Student: A lone histidine sits beside a cluster of methionines at this site on cyanobacterial ClpS, the adapter protein of the ATP-dependent Clp protease.

The target is: MSTQVINKPDTKSNTKRRHDPGYKVLLHNDSYNTMEYVVQVLMETVSLSEPQAVSVMMETHQTGVGLVTTCALEHAEFYCESLKSRGLTSTIEPAE

The starting minibinder is: MRLSPFDQEILEENRDRILLRILIREYEEAEREGDRERMARAFSNLTALAAELMERRARRRAAQ

How do they meet?

Tutor: Two binder helices lie against a mostly helical patch of the target. Every structure and binding outcome here is predicted, and none is measured. Each trial edits the best design so far, which we call the template.

Student: What does Phe43Trp do? The binder's Phe43, in its second helix, rests against target Met58 and Gln62.

Tutor: The variant is predicted to bind far more tightly and becomes the template. Trp43 keeps those contacts and reaches target His61, while binder Leu46 gains target Val54. The larger ring probably covers this end of the site more fully.

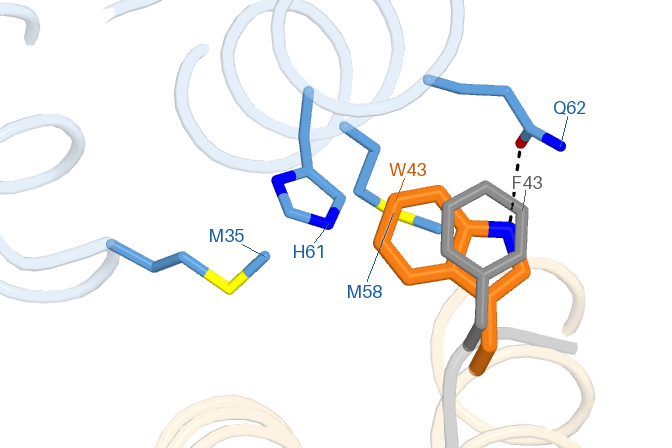
Phe43Trp is shown near target Met35, Met58, His61 and Gln62, with the old side chain gray, the new one orange and target residues blue. Only one of the repeated predictions is pictured each time, with dashes for its possible hydrogen bonds; the description keeps to bonds found in a majority of the models.

Student: What about Ile24Glu/Leu46Ile/Leu53Thr? Ile24, in the first helix, touches target Met35, Glu36 and Met57. In the second, Leu46 meets target Val54 and Met58, and Leu53 meets target Pro51.

Tutor: The calculation strongly disfavors it, and finds no reliable placement for the binder. A carboxylate among methionines and beside a glutamate is plausibly costly, but this trial cannot separate the edits.

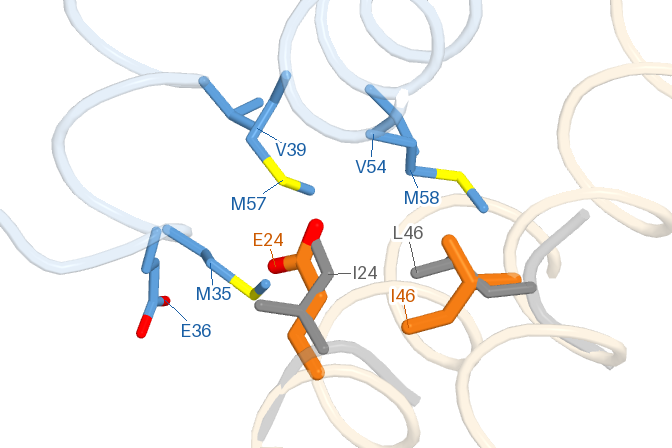
Ile24Glu and Leu46Ile are overlaid on the template's pose near target Met35, Glu36, Val54, Met57 and Met58.

Student: And Arg21Gln/Glu28Arg/Glu31Asp, in the first helix? Arg21 forms salt bridges with target Glu36 and Glu50. Glu28 lies against target Met35 and hydrogen-bonds to its backbone, close to the like-charged Glu36. Glu31 grazes target His61.

Tutor: This is a much poorer predicted binder. Arg28 pairs with target Glu36, but binder Arg25 loses its bridge there. Gln21 only brushes target Glu50, and Asp31 makes no lasting contact. The new pairing probably cannot repay the lost bridges and backbone bond.

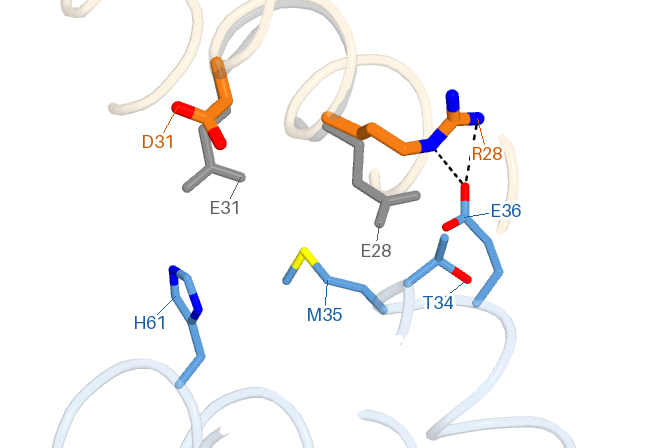
Glu28Arg and Glu31Asp appear with target Thr34, Met35, Glu36 and His61.

Student: How does Ile24Trp/Thr47Val/Leu53Phe fare? Ile24 sits against target Met35, Glu36 and Met57, Thr47 in the second helix skims target Met58, and Leu53 covers target Pro51.

Tutor: It is predicted to bind far worse, with no dependable bound arrangement. Tryptophan may be too bulky for the space at position 24, though the other edits could contribute.

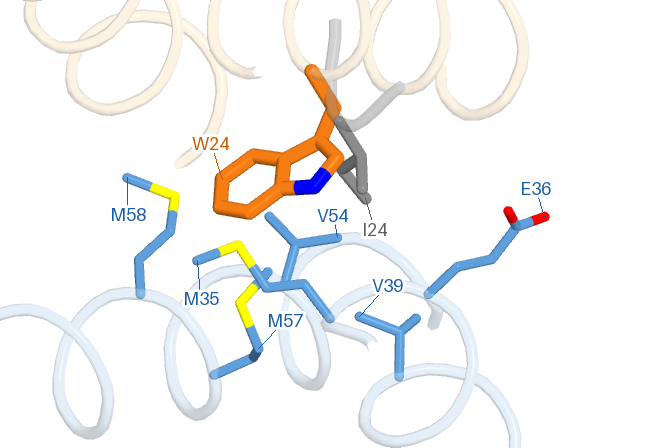
Ile24Trp is drawn among target Met35, Glu36, Val39, Val54, Met57 and Met58.

Student: What does Glu28Arg do alone? Glu28 has that bond to the target's Met35 backbone, but also a negative neighbor in target Glu36.

Tutor: The modelled interface deteriorates sharply. Arg28 contacts target Thr34 and Met35 and bridges to Glu36, but the backbone bond disappears, and binder Arg21 and Arg25 both lose their bridges to Glu36. The new arginine seems to compete for a partner already taken.

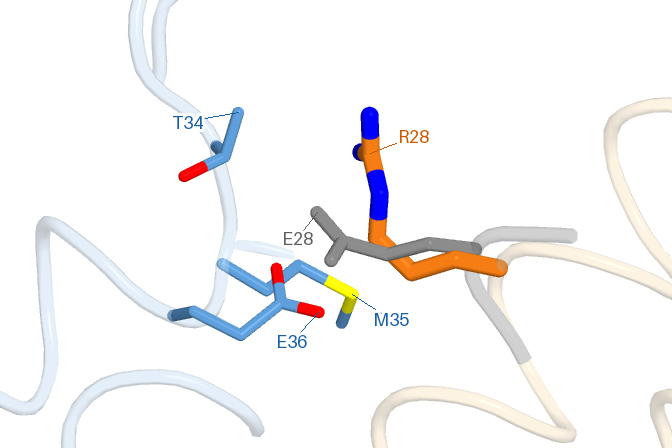
Glu28Arg is shown beside target Thr34, Met35 and Glu36.

Student: And Glu28Ile, putting an uncharged side chain at that contact with target Met35?

Tutor: It is predicted to bind much more weakly. Ile28 still touches Met35, but its side chain cannot hydrogen-bond, and binder Arg21 and Ile24 lose their hold on target Glu36. The backbone bond appears to be worth more than relief from charge repulsion.

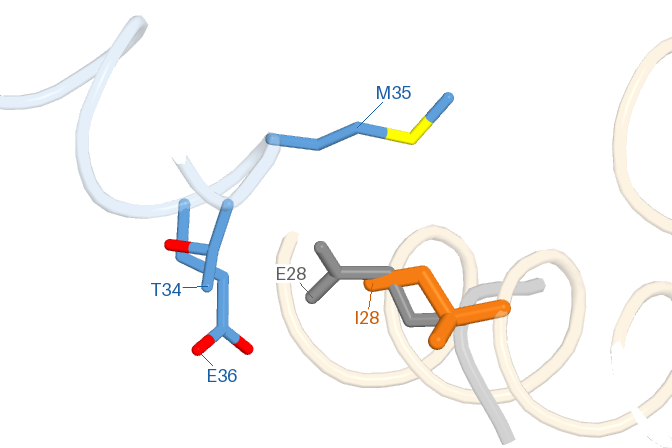
Glu28Ile is shown beside target Thr34, Met35 and Glu36.

Student: What happens with Arg17Asn? Arg17, in the first helix, lies against target Glu50 and forms a salt bridge with it.

Tutor: The modelled interface improves, and this becomes the template. Asn17 touches Glu50 without the bridge, while binder Arg25 settles against target Glu36 and binder Glu28 against target Thr34. The shorter side chain may let the helix seat more closely.

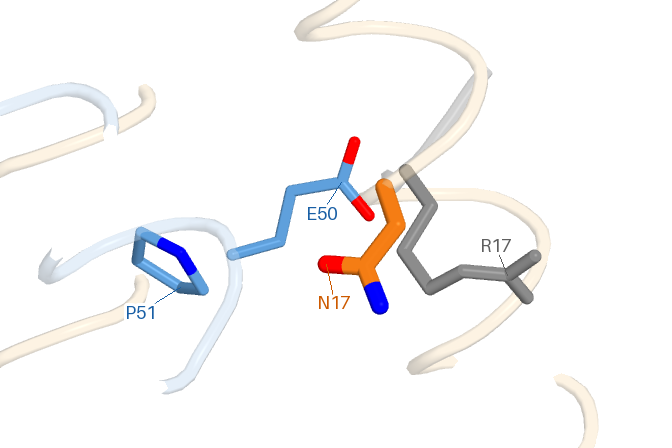
Arg17Asn appears with target Glu50 and Pro51.

Student: What about Leu46Phe, where the leucine touches target Val54 and Met58?

Tutor: The calculation strongly disfavors it, even though Phe46 keeps both partners and adds target Met57. The contacts do not explain this; perhaps the rigid ring fits poorly in a space that suits leucine.

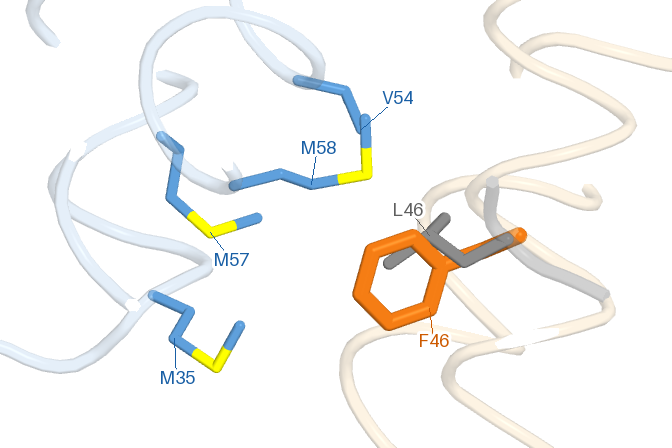
Leu46Phe is drawn with target Met35, Val54, Met57 and Met58.

Student: And Leu20Phe? Leu20, in the first helix, nestles against target Glu50, Pro51 and Val54.

Tutor: That is a far poorer predicted binder. Phe20 has the same neighbors, but binder Arg21 loses a hydrogen bond to target Gln40, and binder Arg25 lies less closely against target Glu36. The extra bulk may shift the helix.

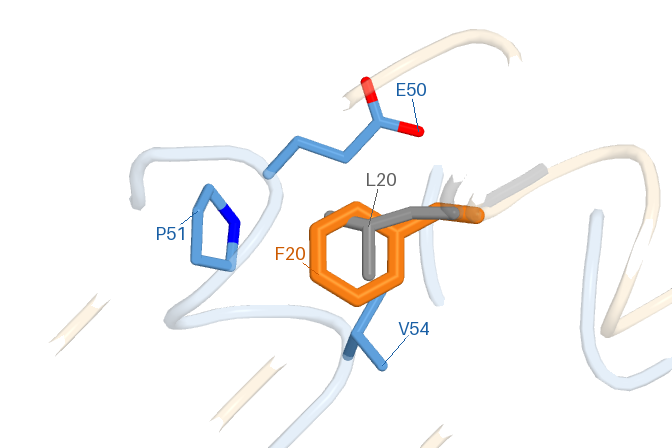
Leu20Phe is shown with target Glu50, Pro51 and Val54.

Student: What does Arg36Glu do? The binder's Arg36, in the second helix, has no persistent contact with the target.

Tutor: Predicted binding is about the same, so the template stays. The glutamate finds no regular partner either, which probably explains why reversing the charge matters so little.

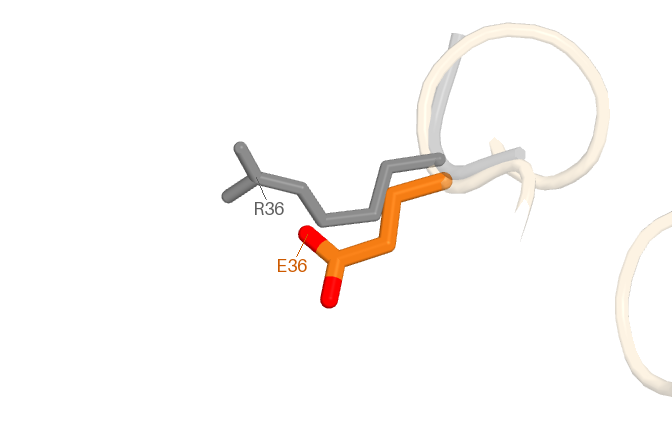
Arg36Glu is shown with no target residue near enough to draw.

Student: How about Leu46Asp, replacing the leucine that meets target Val54 and Met58?

Tutor: It is predicted to bind far more weakly. Asp46 retains only Met58, although binder Ile24 gains target Val54 and binder Trp43 gains target Met35. A short, charged side chain probably pays heavily for shedding water against this nonpolar surface.

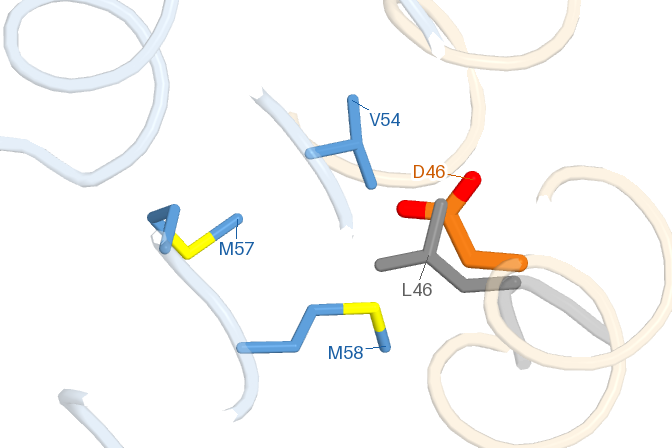
Leu46Asp appears beside target Val54, Met57 and Met58.

Student: And Ala50Val/Leu53Ile/Arg57Glu, along the second helix? Ala50 scarcely reaches target Pro51 and Val54, Leu53 touches target Pro51, and Arg57 rests on target Ser49.

Tutor: This is a better predicted binder, and all three edits enter the template. Val50 sits against target Val54, as binder Ile24 now does, and Ile53 keeps target Pro51. Glu57 has no stable partner, and binder Arg21 loses its bond to target Gln40. Snugger packing around Val54 is a plausible reason, but no single edit can take the credit.

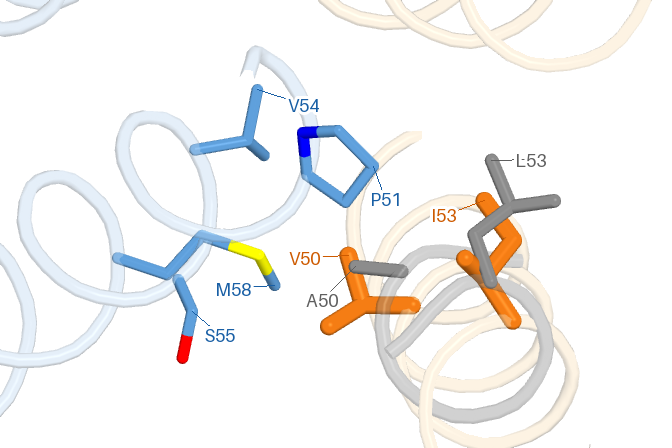
Ala50Val and Leu53Ile are drawn with target Pro51, Val54, Ser55 and Met58.

Student: What about Tyr27His? Tyr27, in the first helix, leans on target Met35 and hydrogen-bonds to target His61.

Tutor: Predicted binding is essentially unchanged, and the template keeps tyrosine. His27 holds the Met35 contact without the hydrogen bond, and binder Trp43 also reaches Met35. Either that bond contributes little or the new packing compensates.

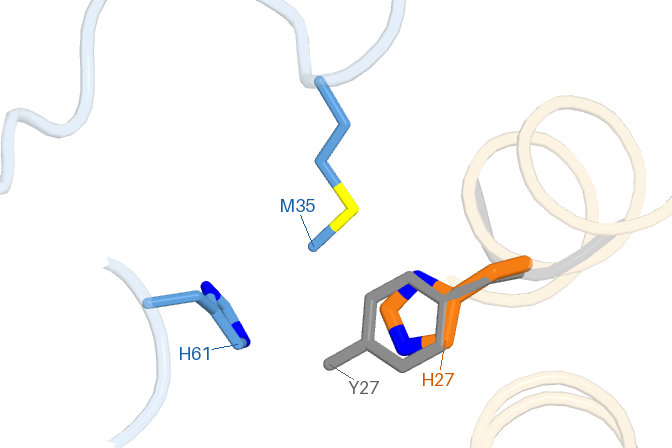
Tyr27His is shown with target Met35 and His61.

Student: How does Leu20Tyr/Ile24Thr/Glu28Met fare? Leu20 touches target Glu50, Pro51 and Val54, and Ile24 touches target Met35, Glu36, Val54 and Met57. Glu28 meets target Thr34 and Met35 and makes its backbone bond.

Tutor: It is predicted to bind much worse, and its position on the target is uncertain. Added bulk at 20, a smaller polar residue at 24 and loss of the carboxylate at 28 could each contribute.

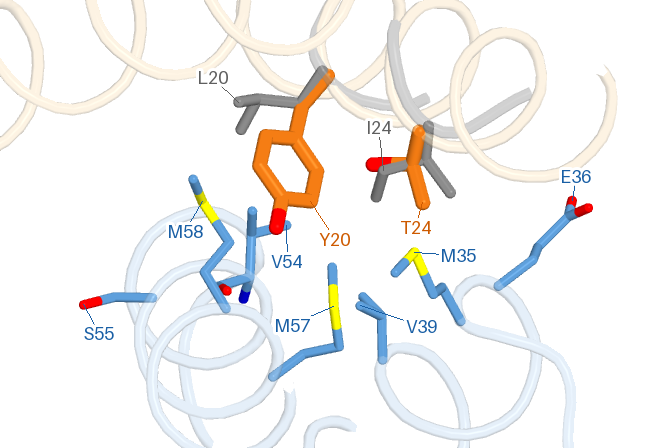
Leu20Tyr and Ile24Thr are overlaid on the template's pose near target Met35, Glu36, Val54 and Met57.

Student: And Tyr27His/Glu28Val/Ile53Tyr? Tyr27 contacts target Met35 and His61, Glu28 contacts target Thr34 and Met35, and Ile53 covers target Pro51.

Tutor: The modelled interface deteriorates. His27 only grazes target Met35 and His61, Val28 only grazes target Met35 and Glu36, and binder Arg25 loses its salt bridge. Tyr53 keeps target Pro51, while binder Trp43 and Val50 gain target Met35 and Ser55 respectively, and Glu57 hydrogen-bonds to target Ser49. The first helix's looser hold seems to outweigh those gains.

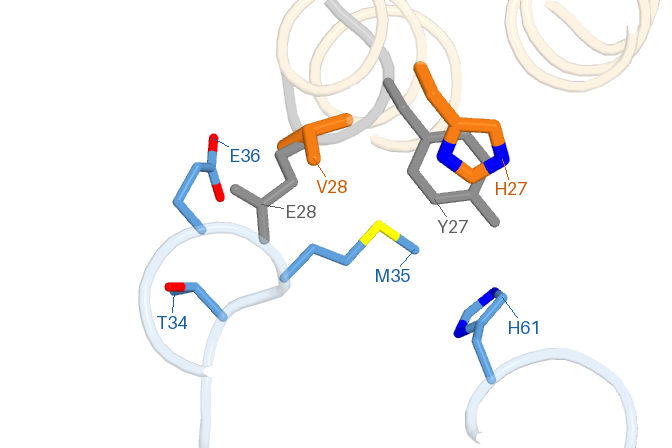
Glu28Val and Tyr27His appear with target Thr34, Met35, Glu36 and His61.

Student: What about Leu11Val/Arg25Glu/Trp43Phe? In the first helix, Leu11 makes no regular target contact, while Arg25 lies against target Glu36 in a salt bridge. Trp43 touches target Met58, His61 and Gln62.

Tutor: The calculation disfavors it. Neither Val11 nor Glu25 engages the target consistently, Phe43 gives up target His61, and binder Ile24 loses target Glu36. The smaller ring reverses an earlier gain, and the lost salt bridge may add to the cost.

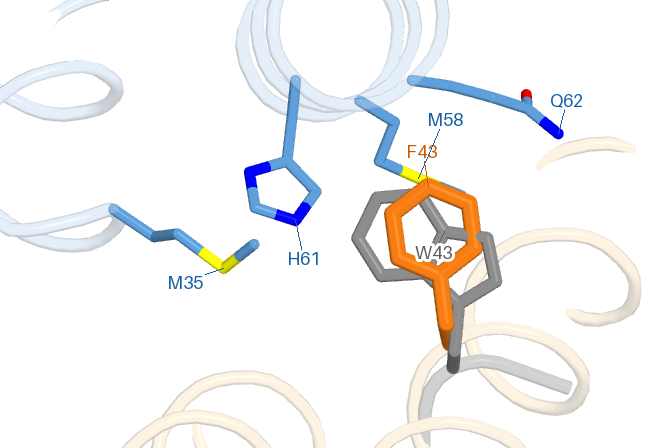
Trp43Phe is drawn with target Met35, Met58, His61 and Gln62.

Student: Which design is best overall?

Tutor: The template carrying Arg17Asn/Phe43Trp/Ala50Val/Leu53Ile/Arg57Glu. It is predicted to bind far better than the start, with a confidently modelled interface.

Its sequence is: MRLSPFDQEILEENRDNILLRILIREYEEAEREGDRERMARAWSNLTALVAEIMEREARRRAAQ

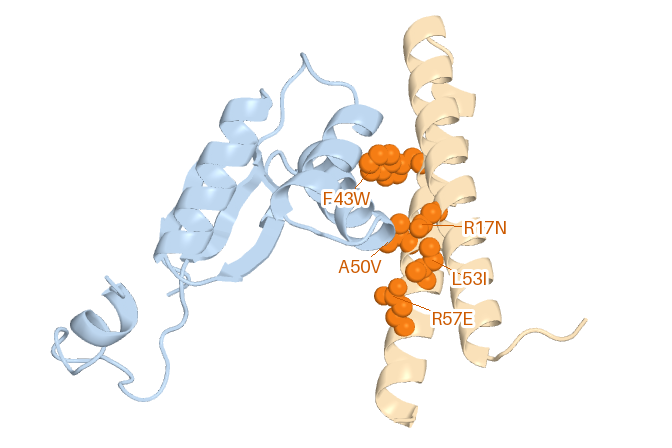
The whole final complex shows the target in pale blue and the binder in pale orange, with side chains that differ from the start as orange spheres.

Student: So what does this target want from a binder?

Tutor: The predictions favor an aliphatic core of binder Leu20, Ile24, Leu46, Val50 and Ile53 over target Met35, Pro51, Val54, Met57 and Met58, with the unedited binder Met54 against target Pro51 and Gln52. A large aromatic is favored at binder position 43, where tryptophan reaches target His61.

Around that core, they favor binder Glu28 bonded to the target's Met35 backbone, with binder Arg21 and Arg25 paired to target Glu50 and Glu36. Asparagine is preferred over arginine at binder position 17, and either tyrosine or histidine serves at 27.

In the binder, they disfavor phenylalanine at 20 or 46, aspartate at 46, and arginine or isoleucine at 28. Charged, polar or bulky replacements for Ile24 also look risky, although each appears only alongside other edits.